# A nanobody against a DUF951 protein, mutation by mutation

The target was a DUF951 domain-containing protein from Bacillota, possibly one domain of it: MKFHIGDVVEMKKKHPCGSFEWEIWRMGADFGIKCLGCGRKVMIPRSKFEKSVKKIVKCIQPEDLEKPADK

The starting binder was a nanobody of 122 residues: QVQLAESGGGLVQAGGSLRLSCAASGRGFHILAMGWFRQAPGKERDFVAGIIWAGDSTYYADSVKGRFTITRDNYKNTLYLQMDSLKPEDTAVYYCKGIIYSTSRGSTYDVWGQGTLVTVSS

Computed backbone of the complex, before any changes:
Amino acid sequence: MKFHIGDVVEMKKKHPCGSFEWEIWRMGADFGIKCLGCGRKVMIPRSKFEKSVKKIVKCIQPEDLEKPADK
Amino acid sequence: QVQLAESGGGLVQAGGSLRLSCAASGRGFHILAMGWFRQAPGKERDFVAGIIWAGDSTYYADSVKGRFTITRDNYKNTLYLQMDSLKPEDTAVYYCKGIIYSTSRGSTYDVWGQGTLVTVSS
Repeated sequence: MKFHIGDVVEMKKKHPCGSFEWEIWRMGADFGIKCLGCGRKVMIPRSKFEKSVKKIVKCIQPEDLEKPADK
Repeated sequence: QVQLAESGGGLVQAGGSLRLSCAASGRGFHILAMGWFRQAPGKERDFVAGIIWAGDSTYYADSVKGRFTITRDNYKNTLYLQMDSLKPEDTAVYYCKGIIYSTSRGSTYDVWGQGTLVTVSS
């Protein structure tokens, strides 16, 4: 599974706020992720993050920024 | 719902500078990406510059590289466009676009501002 900064992922376990969805804001040996239910930012090791992810639910590509929205 | 409000447009002489702002407001949202587009009279809306919010990764149309700088203020939920070395062909209505995550819906959607006019005189 290949990740990018700006991706939204669904985690296997629910955050206490009730959300499963997180945004990646940093990649490397540690991942920075933000809960999209409450905005809480955390850092976790890459290996732990990769084991915790269920799926990527949104991948924002440069093309998404470079094209006007369909009318 | 999220609203985008552009400001900072106006009349400027060629070679001059302007700074555009786009403030995102509303409840229960996160910005995933934002960008600037422009539309000259009788033409289609063209991409100018964009930013992926989380990583601050920026992208520019070839026609503005080196002259325009896109930035953001995460605290204020505000996007900026610094426009330097302006040319008459930069004259257009500039629109802010946002790619937004709705907390209540758990999904993403696009939103547009109303536009701000930039006129560059020779």

Residues are numbered sequentially along each chain, not by an antibody scheme. The site combined strands carrying Val8, Glu21, Glu23 and Trp25, a loop carrying Leu36, and a C-terminal stretch from Lys58 to Ala69, partly helical. The nanobody's CDR loops and neighbouring framework shared this surface.

All structures, and every gain, loss or tie described here, were computed rather than measured. Each variant was made from, and compared with, the best design so far, called the template.

## 1. Position 32

Mutating leucine 32 to arginine in CDR1 gave a variant that underperformed in silico. The leucine had rested against the target's Val8 and Ile60, whereas the arginine variant could not be placed reliably. A charged group probably suited this hydrophobic patch poorly.

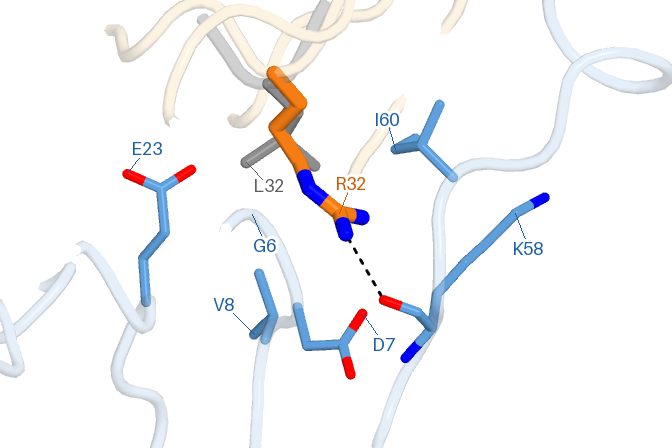
Leucine 32 (old side chain, gray) to arginine (new, orange), with target residues including Val8 and Ile60 in blue. Throughout, dashed lines are the polar contacts of just the one model drawn; the description keeps to bonds found in a majority of the models.

## 2. Position 54

Alanine 54 to asparagine, in CDR2, was disfavored by the calculation. Alanine had packed against the target's Glu23 and Trp25; asparagine kept the Trp25 contact and hydrogen-bonded to Glu23. The bond may not have repaid the cost of stripping water from the polar groups.

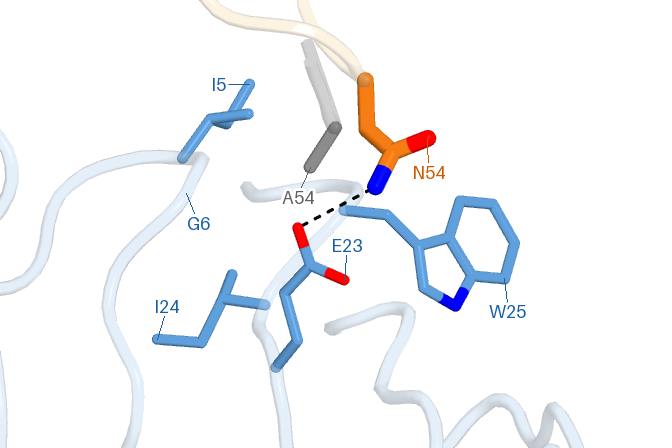
Alanine 54 to asparagine, with the target's Glu23 and Trp25.

## 3. Position 106

With glycine 106 changed to asparagine in CDR3, the modelled interface improved. Either residue only grazed the target's Glu21. Elsewhere, the binder's Phe37 gained the target's Leu65, while its Tyr59 lost Leu65 and its Thr108 lost Lys58. These contacts offered no clear explanation, though replacing glycine can steady a loop. The variant became the template.

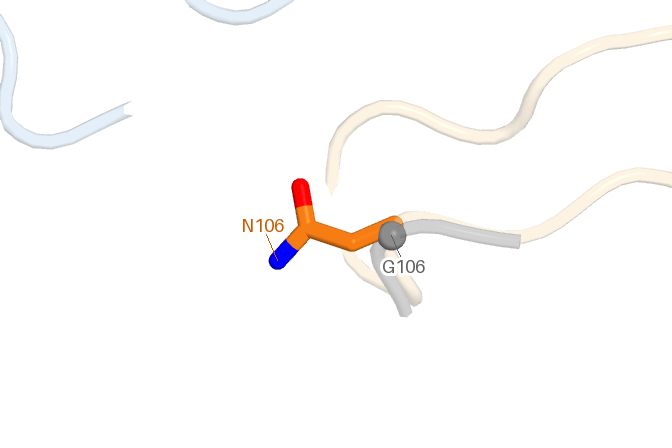
Glycine 106 to asparagine, with no target residue near enough to be drawn.

## 4. Position 101

Tyrosine 101 to glutamine, in CDR3, was predicted to bind far worse. The tyrosine had packed against the target's Glu21 and Leu36 and hydrogen-bonded to Glu21; without it, no dependable binding mode emerged. Glutamine can form hydrogen bonds, but presumably could not reproduce the ring's reach and broad face.

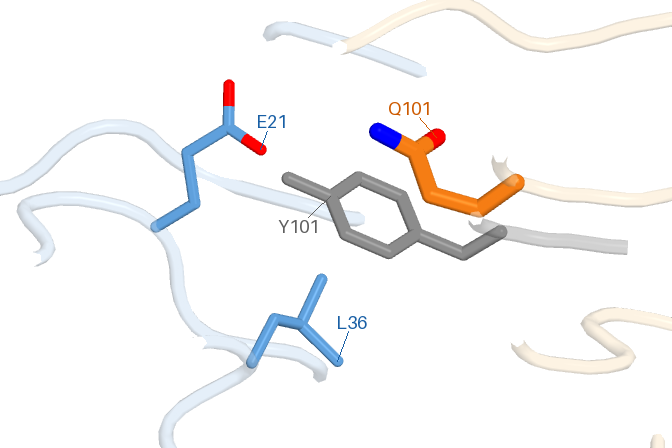
Tyrosine 101 to glutamine, with the target's Glu21 and Leu36.

## 5. Position 55

When glycine 55 in CDR2 became tyrosine, the modelled interface deteriorated sharply. Glycine had only brushed the target's Ile5, and the variant's placement was uncertain. The ring may have lacked room, or the loop may have needed a backbone conformation that glycine adopts most easily.

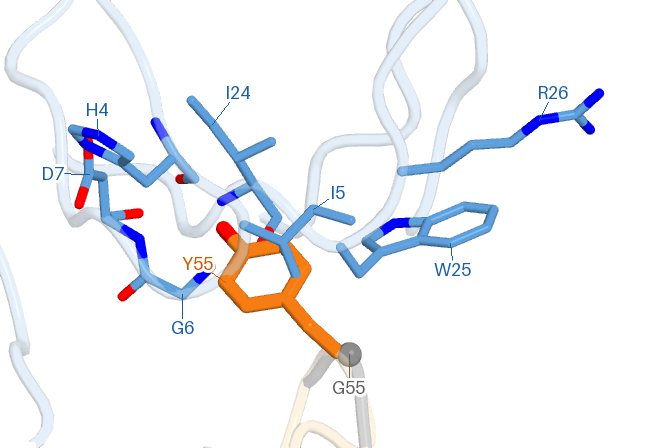
Glycine 55 to tyrosine, laid onto the template's pose, near the target's Ile5 and Trp25.

## 6. Position 103

Threonine 103 to tyrosine, in CDR3, underperformed greatly in silico. Threonine had packed against the target's Gly37, which the larger tyrosine scarcely reached. The binder's His30 gained packing and a hydrogen bond with the target's Glu23, to no net benefit. A compact side chain seemed to fit better, although the contacts hardly explained so large a decline.

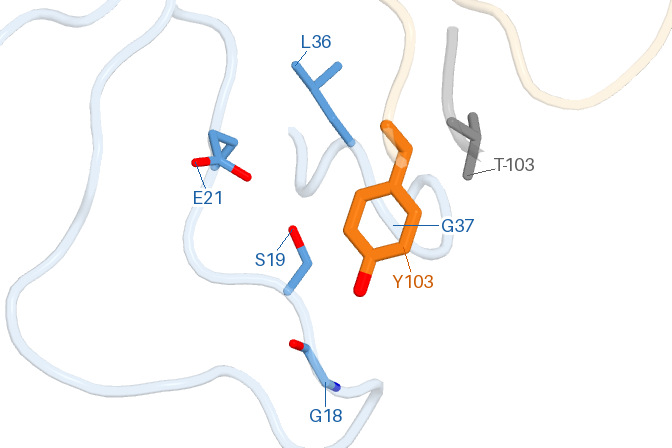
Threonine 103 to tyrosine, with the target's Leu36 and Gly37.

## 7. Position 33

The calculation disfavored alanine 33 to valine in CDR1. Valine kept alanine's contact with the target's Leu65 and added Ile60, and the binder's Ile52 reached Gln61 and Pro62. However, the binder's Phe37 lost the target's Lys67, and its Lys97 switched a hydrogen bond from the backbone of Asp64 to that of Leu65. The extra bulk may have nudged the target's C-terminal stretch out of position.

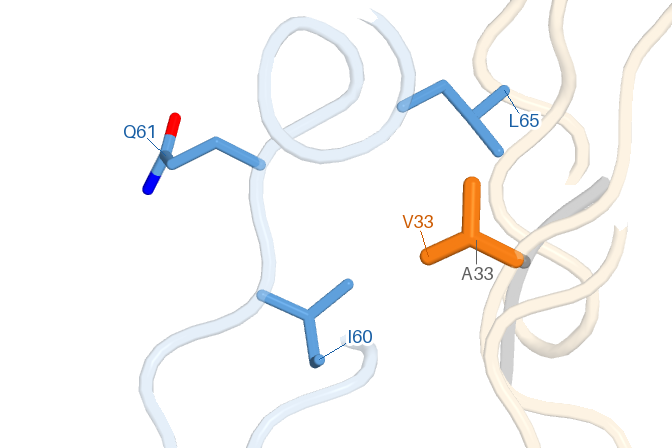
Alanine 33 to valine, with the target's Ile60, Gln61 and Leu65.

## 8. Positions 52, 59 and 101

Isoleucine 52 to phenylalanine, tyrosine 59 to tryptophan and tyrosine 101 to glutamate together were predicted to bind much worse. The original residues had touched the target's Ile60, Pro62, and Glu21 and Leu36, respectively; the variant had no trustworthy pose. Placing a negative charge beside Glu21 was a plausible cause, but the enlarged CDR2 side chains could also have contributed.

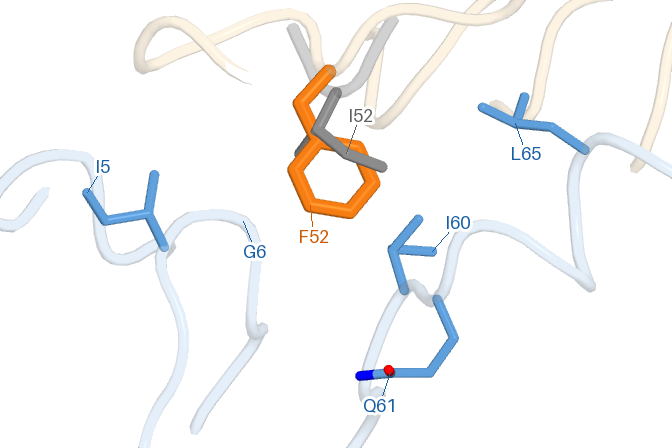
Isoleucine 52 to phenylalanine, laid onto the template's pose, near the target's Ile5, Ile60 and Leu65.

## 9. Position 32

Leucine 32 to arginine, now on the template carrying Asn106, was strongly disfavored by the calculation. Again, packing against the target's Val8 and Ile60 gave way to an unreliable model. The repetition supported a need for a nonpolar side chain here.

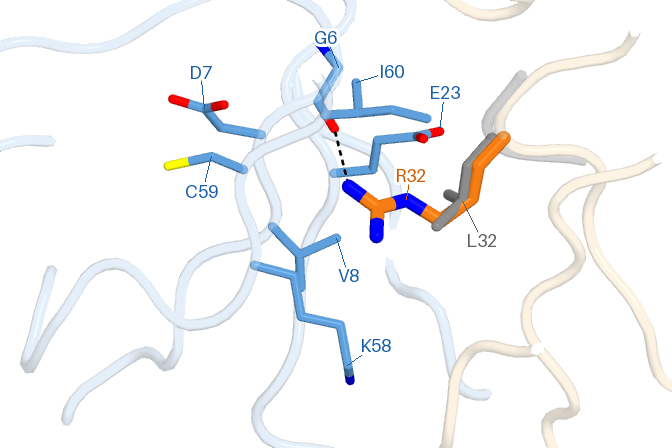
Leucine 32 to arginine, with the target's Val8, Cys59 and Ile60.

## 10. Positions 59, 99 and 108

A variant combining tyrosine 59 to glutamine, isoleucine 99 to glutamine and threonine 108 to serine outperformed the template in silico. The pose shifted. In CDR3, Ile99 had packed against the target's Asp64 and Leu65, whereas Gln99 hydrogen-bonded to the backbone of Lys58 and Ile60 and lay against Cys59. The binder's Gln59 kept the target's Pro62 and added Leu65, while Ser108 remained peripheral.

The binder's Leu32 and Ile52 also reached the target's Cys59, although Leu32 lost Val8 and His30 lost Lys34. An amide can both donate and accept hydrogen bonds, which suits exposed backbone, but no mutation could be credited alone. All three were carried forward.

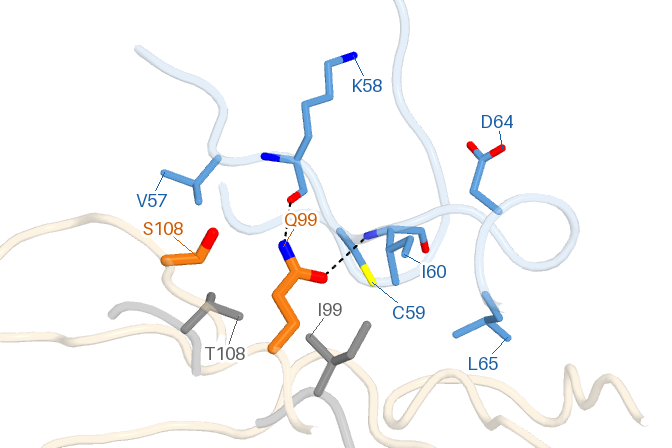
Isoleucine 99 to glutamine and threonine 108 to serine, with the target's Val57 to Ile60, Asp64 and Leu65.

## 11. Position 108

Serine 108 to glycine, in CDR3, was predicted to bind worse. Serine had skimmed the target's Val57 and Lys58, and glycine only Val57. The binder's Gln59 lost the target's Pro62 but gained a hydrogen bond to Glu66, and its Gln99 gained packing against Ile60. With so little direct contact at stake, added loop flexibility was a possible cause.

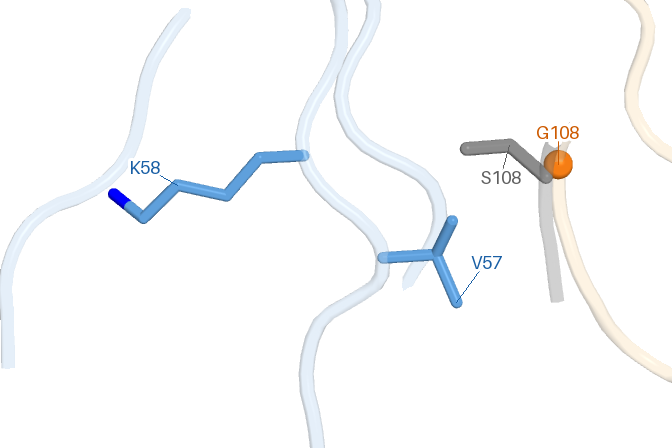
Serine 108 to glycine, with the target's Val57 and Lys58.

## 12. Positions 55, 59 and 107

With glycine 55 to asparagine, glutamine 59 to aspartate and serine 107 to alanine, the modelled interface deteriorated severely. No credible arrangement of the complex was found. Gly55 and Ser107 had made only glancing contact with the target's Ile5 and Val57, but Gln59 had packed against Pro62 and Leu65. This made the aspartate a suspect, though the variant did not isolate it.

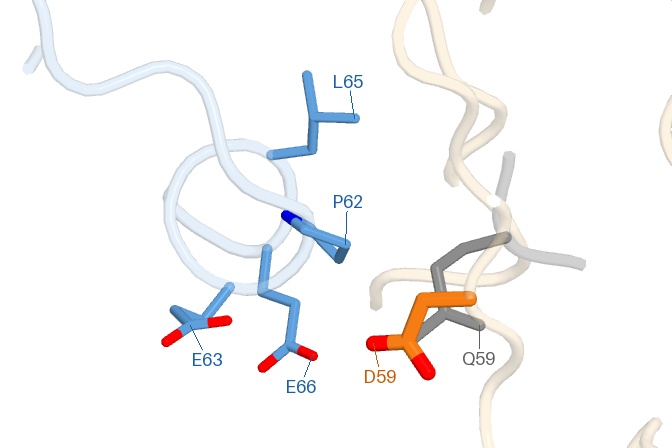
Glutamine 59 to aspartate, with the target's Pro62, Glu63, Leu65 and Glu66.

## 13. Position 50

Glycine 50 to alanine, in CDR2, underperformed in silico. The new methyl group turned a faint contact with the target's Leu65 into packing, and the binder's Gln99 gained Ile60. Yet the binder's Ile52 lost the target's Ile60 and Pro62, and its Ser57 lost Pro62. The methyl may have acted as a wedge between the surfaces.

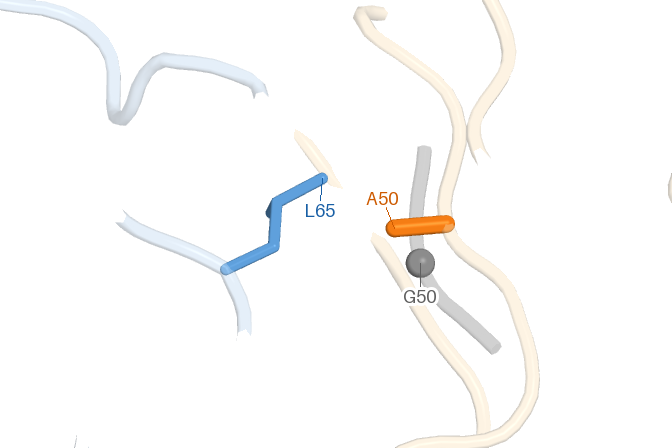
Glycine 50 to alanine, with the target's Leu65.

## 14. Position 59

Glutamine 59 to aspartate alone was predicted to bind far worse. Packing against the target's Pro62 and Leu65 gave way to an uncertain pose, so this mutation could have accounted for the decline of variant 12. A short, negative side chain probably suited neither these nonpolar partners nor the target's nearby Glu63 and Glu66.

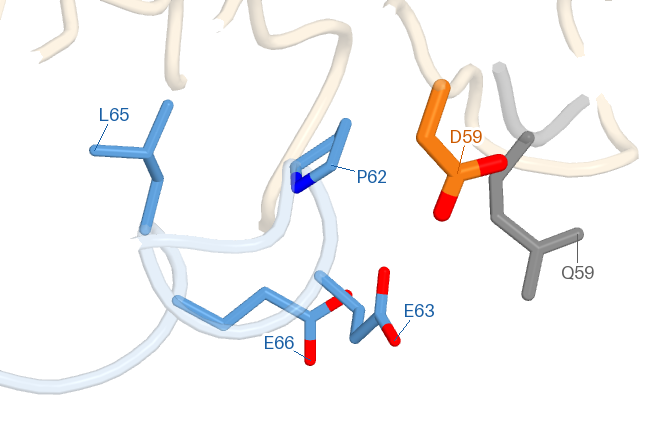
Glutamine 59 to aspartate, with the target's Pro62, Glu63, Leu65 and Glu66.

## 15. Position 110

Aspartate 110 to leucine, in CDR3, was favored by the calculation. The aspartate had no stable partner in this template, whereas leucine packed against the target's Ile60, Pro68 and Ala69. The binder's Leu32 traded the target's Cys59 for Val8, and its Ala33 and Phe37 gained Leu65, while Phe47 lost Leu65 and Glu66. Replacing an idle charge with a side chain that covered nonpolar surface probably explained the gain. This variant became the template.

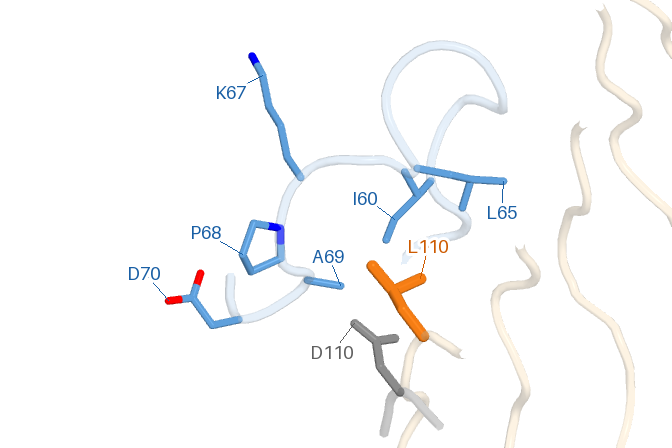
Aspartate 110 to leucine, with the target's Ile60, Pro68 and Ala69.

## 16. Positions 33, 97 and 101

Alanine 33 to glycine, lysine 97 to tyrosine and tyrosine 101 to phenylalanine together underperformed by a wide margin in silico. Gly33 lost alanine's contact with the target's Leu65. Tyr97 still touched Leu65 but lacked lysine's hydrogen bonds to the backbone of Leu65 and Glu66. Phe101 kept the packing against Val8, Glu21, Leu36 and Val57 but, having no hydroxyl, lost the bond to Glu21. The binder's Asn106 also exchanged its bond to Glu21 for one to Glu10. Lost polar anchoring was a likely cause, but could not be assigned to one mutation.

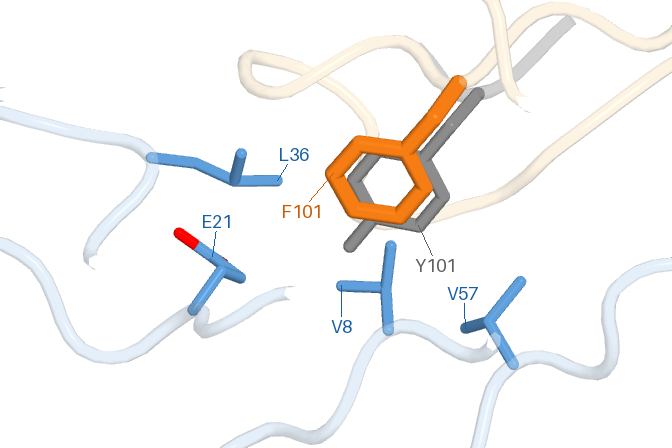
Tyrosine 101 to phenylalanine, with the target's Val8, Glu21, Leu36 and Val57.

## 17. Position 50

Glycine 50 to alanine, on the template carrying Leu110, made the modelled interface deteriorate steeply. This time alanine packed against the target's Pro62, which glycine had only brushed. Despite gains at the binder's Ile52 and Lys97, its Leu32, Ala33 and Phe47 lost the target's Val8, Leu65 and Pro62, respectively. Once more, a methyl here seemed to displace more useful contacts.

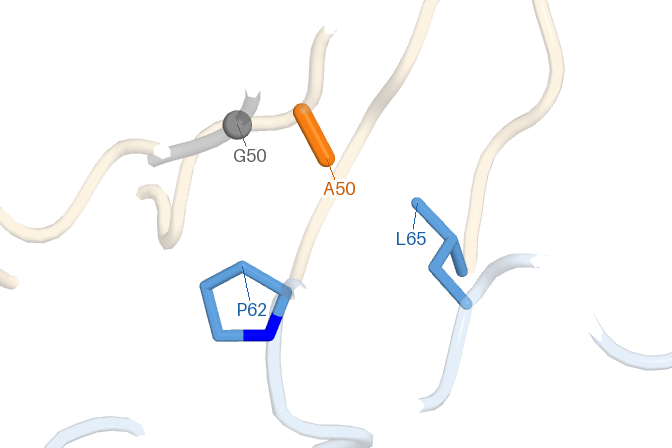
Glycine 50 to alanine, with the target's Pro62 and Leu65.

## 18. Positions 55, 99 and 103

The calculation heavily disfavored glycine 55 to leucine, glutamine 99 to tryptophan and threonine 103 to tyrosine in combination. The complex could not be modelled with confidence. Tryptophan was unlikely to reproduce glutamine's bonds to the backbone of the target's Lys58 and Ile60. However, Tyr103 and another replacement of Gly55 had each fared badly alone, so the tryptophan's share remained unknown.

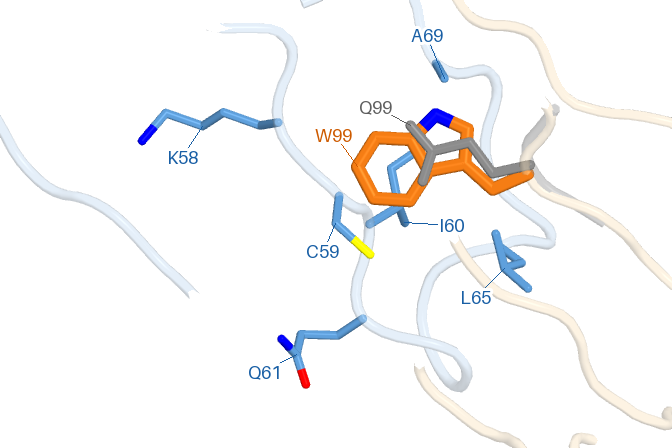
Glutamine 99 to tryptophan, laid onto the template's pose, near the target's Lys58, Cys59 and Ile60.

## 19. Positions 30, 32 and 59

Histidine 30 to methionine, leucine 32 to methionine and glutamine 59 to histidine gave a variant predicted to bind worse. Met30 added the target's Glu23 to Leu36, and Met32 added Asp7, Val57 and Cys59 to Val8. His59 packed against Pro62 and Glu63 but lacked glutamine's hydrogen bonds to Gln61 and the Glu63 backbone. The binder's Lys97 also lost its bond to the target's Glu66 backbone. Broader packing apparently did not offset the lost bonds, though individual effects were not separated.

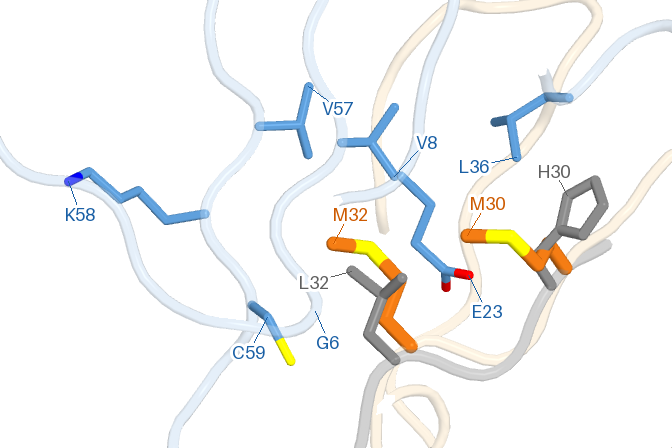
Histidine 30 and leucine 32 to methionine, with the target's Val8, Glu23, Leu36, Val57 and Cys59.

## What the target wanted

The best design overall was variant 15: QVQLAESGGGLVQAGGSLRLSCAASGRGFHILAMGWFRQAPGKERDFVAGIIWAGDSTQYADSVKGRFTITRDNYKNTLYLQMDSLKPEDTAVYYCKGQIYSTSRNSSYLVWGQGTLVTVSS

It carried Gln59, Gln99, Asn106, Ser108 and Leu110, had a confidently modelled interface, and was predicted to bind far better than the starting nanobody.

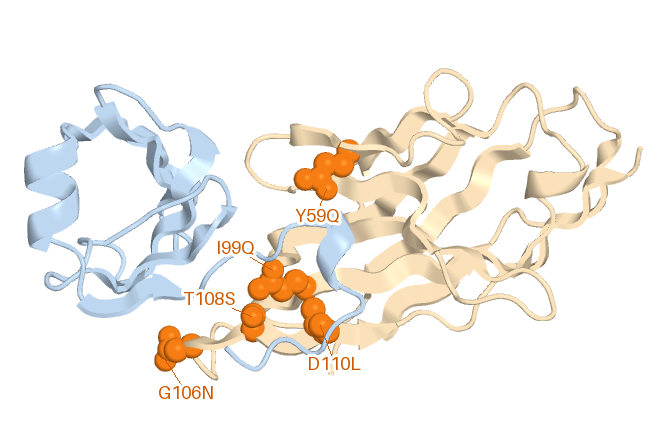
The final complex, with the target pale blue, the binder pale orange and the side chains that differ from the start as orange spheres.

The predictions favored nonpolar side chains on the target's hydrophobic patches: the binder's Leu32 against Val8, Ala33 against Leu65, and Leu110 against Ile60, Pro68 and Ala69. Tyr101 offered both a ring for the target's Val8, Leu36 and Val57 and a hydroxyl for Glu21, which the binder's Asn106 also bonded.

Along the target's C-terminal stretch, the favored design paired polar side chains with backbone: Gln99 with the target's Lys58 and Ile60, Gln59 with Glu63, and Lys97 with Leu65 and Glu66. The binder's framework residues Phe37, Phe47 and Trp112 packed alongside, and its Arg45 formed a salt bridge with the target's Glu66.

The calculations favored keeping the binder's glycines at 50 and 55, alanines at 33 and 54, and compact side chains at 103 and 108. They disfavored arginine at 32, aspartate at 59 and the loss of tyrosine at 101, and they did not reward extra contacts made at the expense of established ones.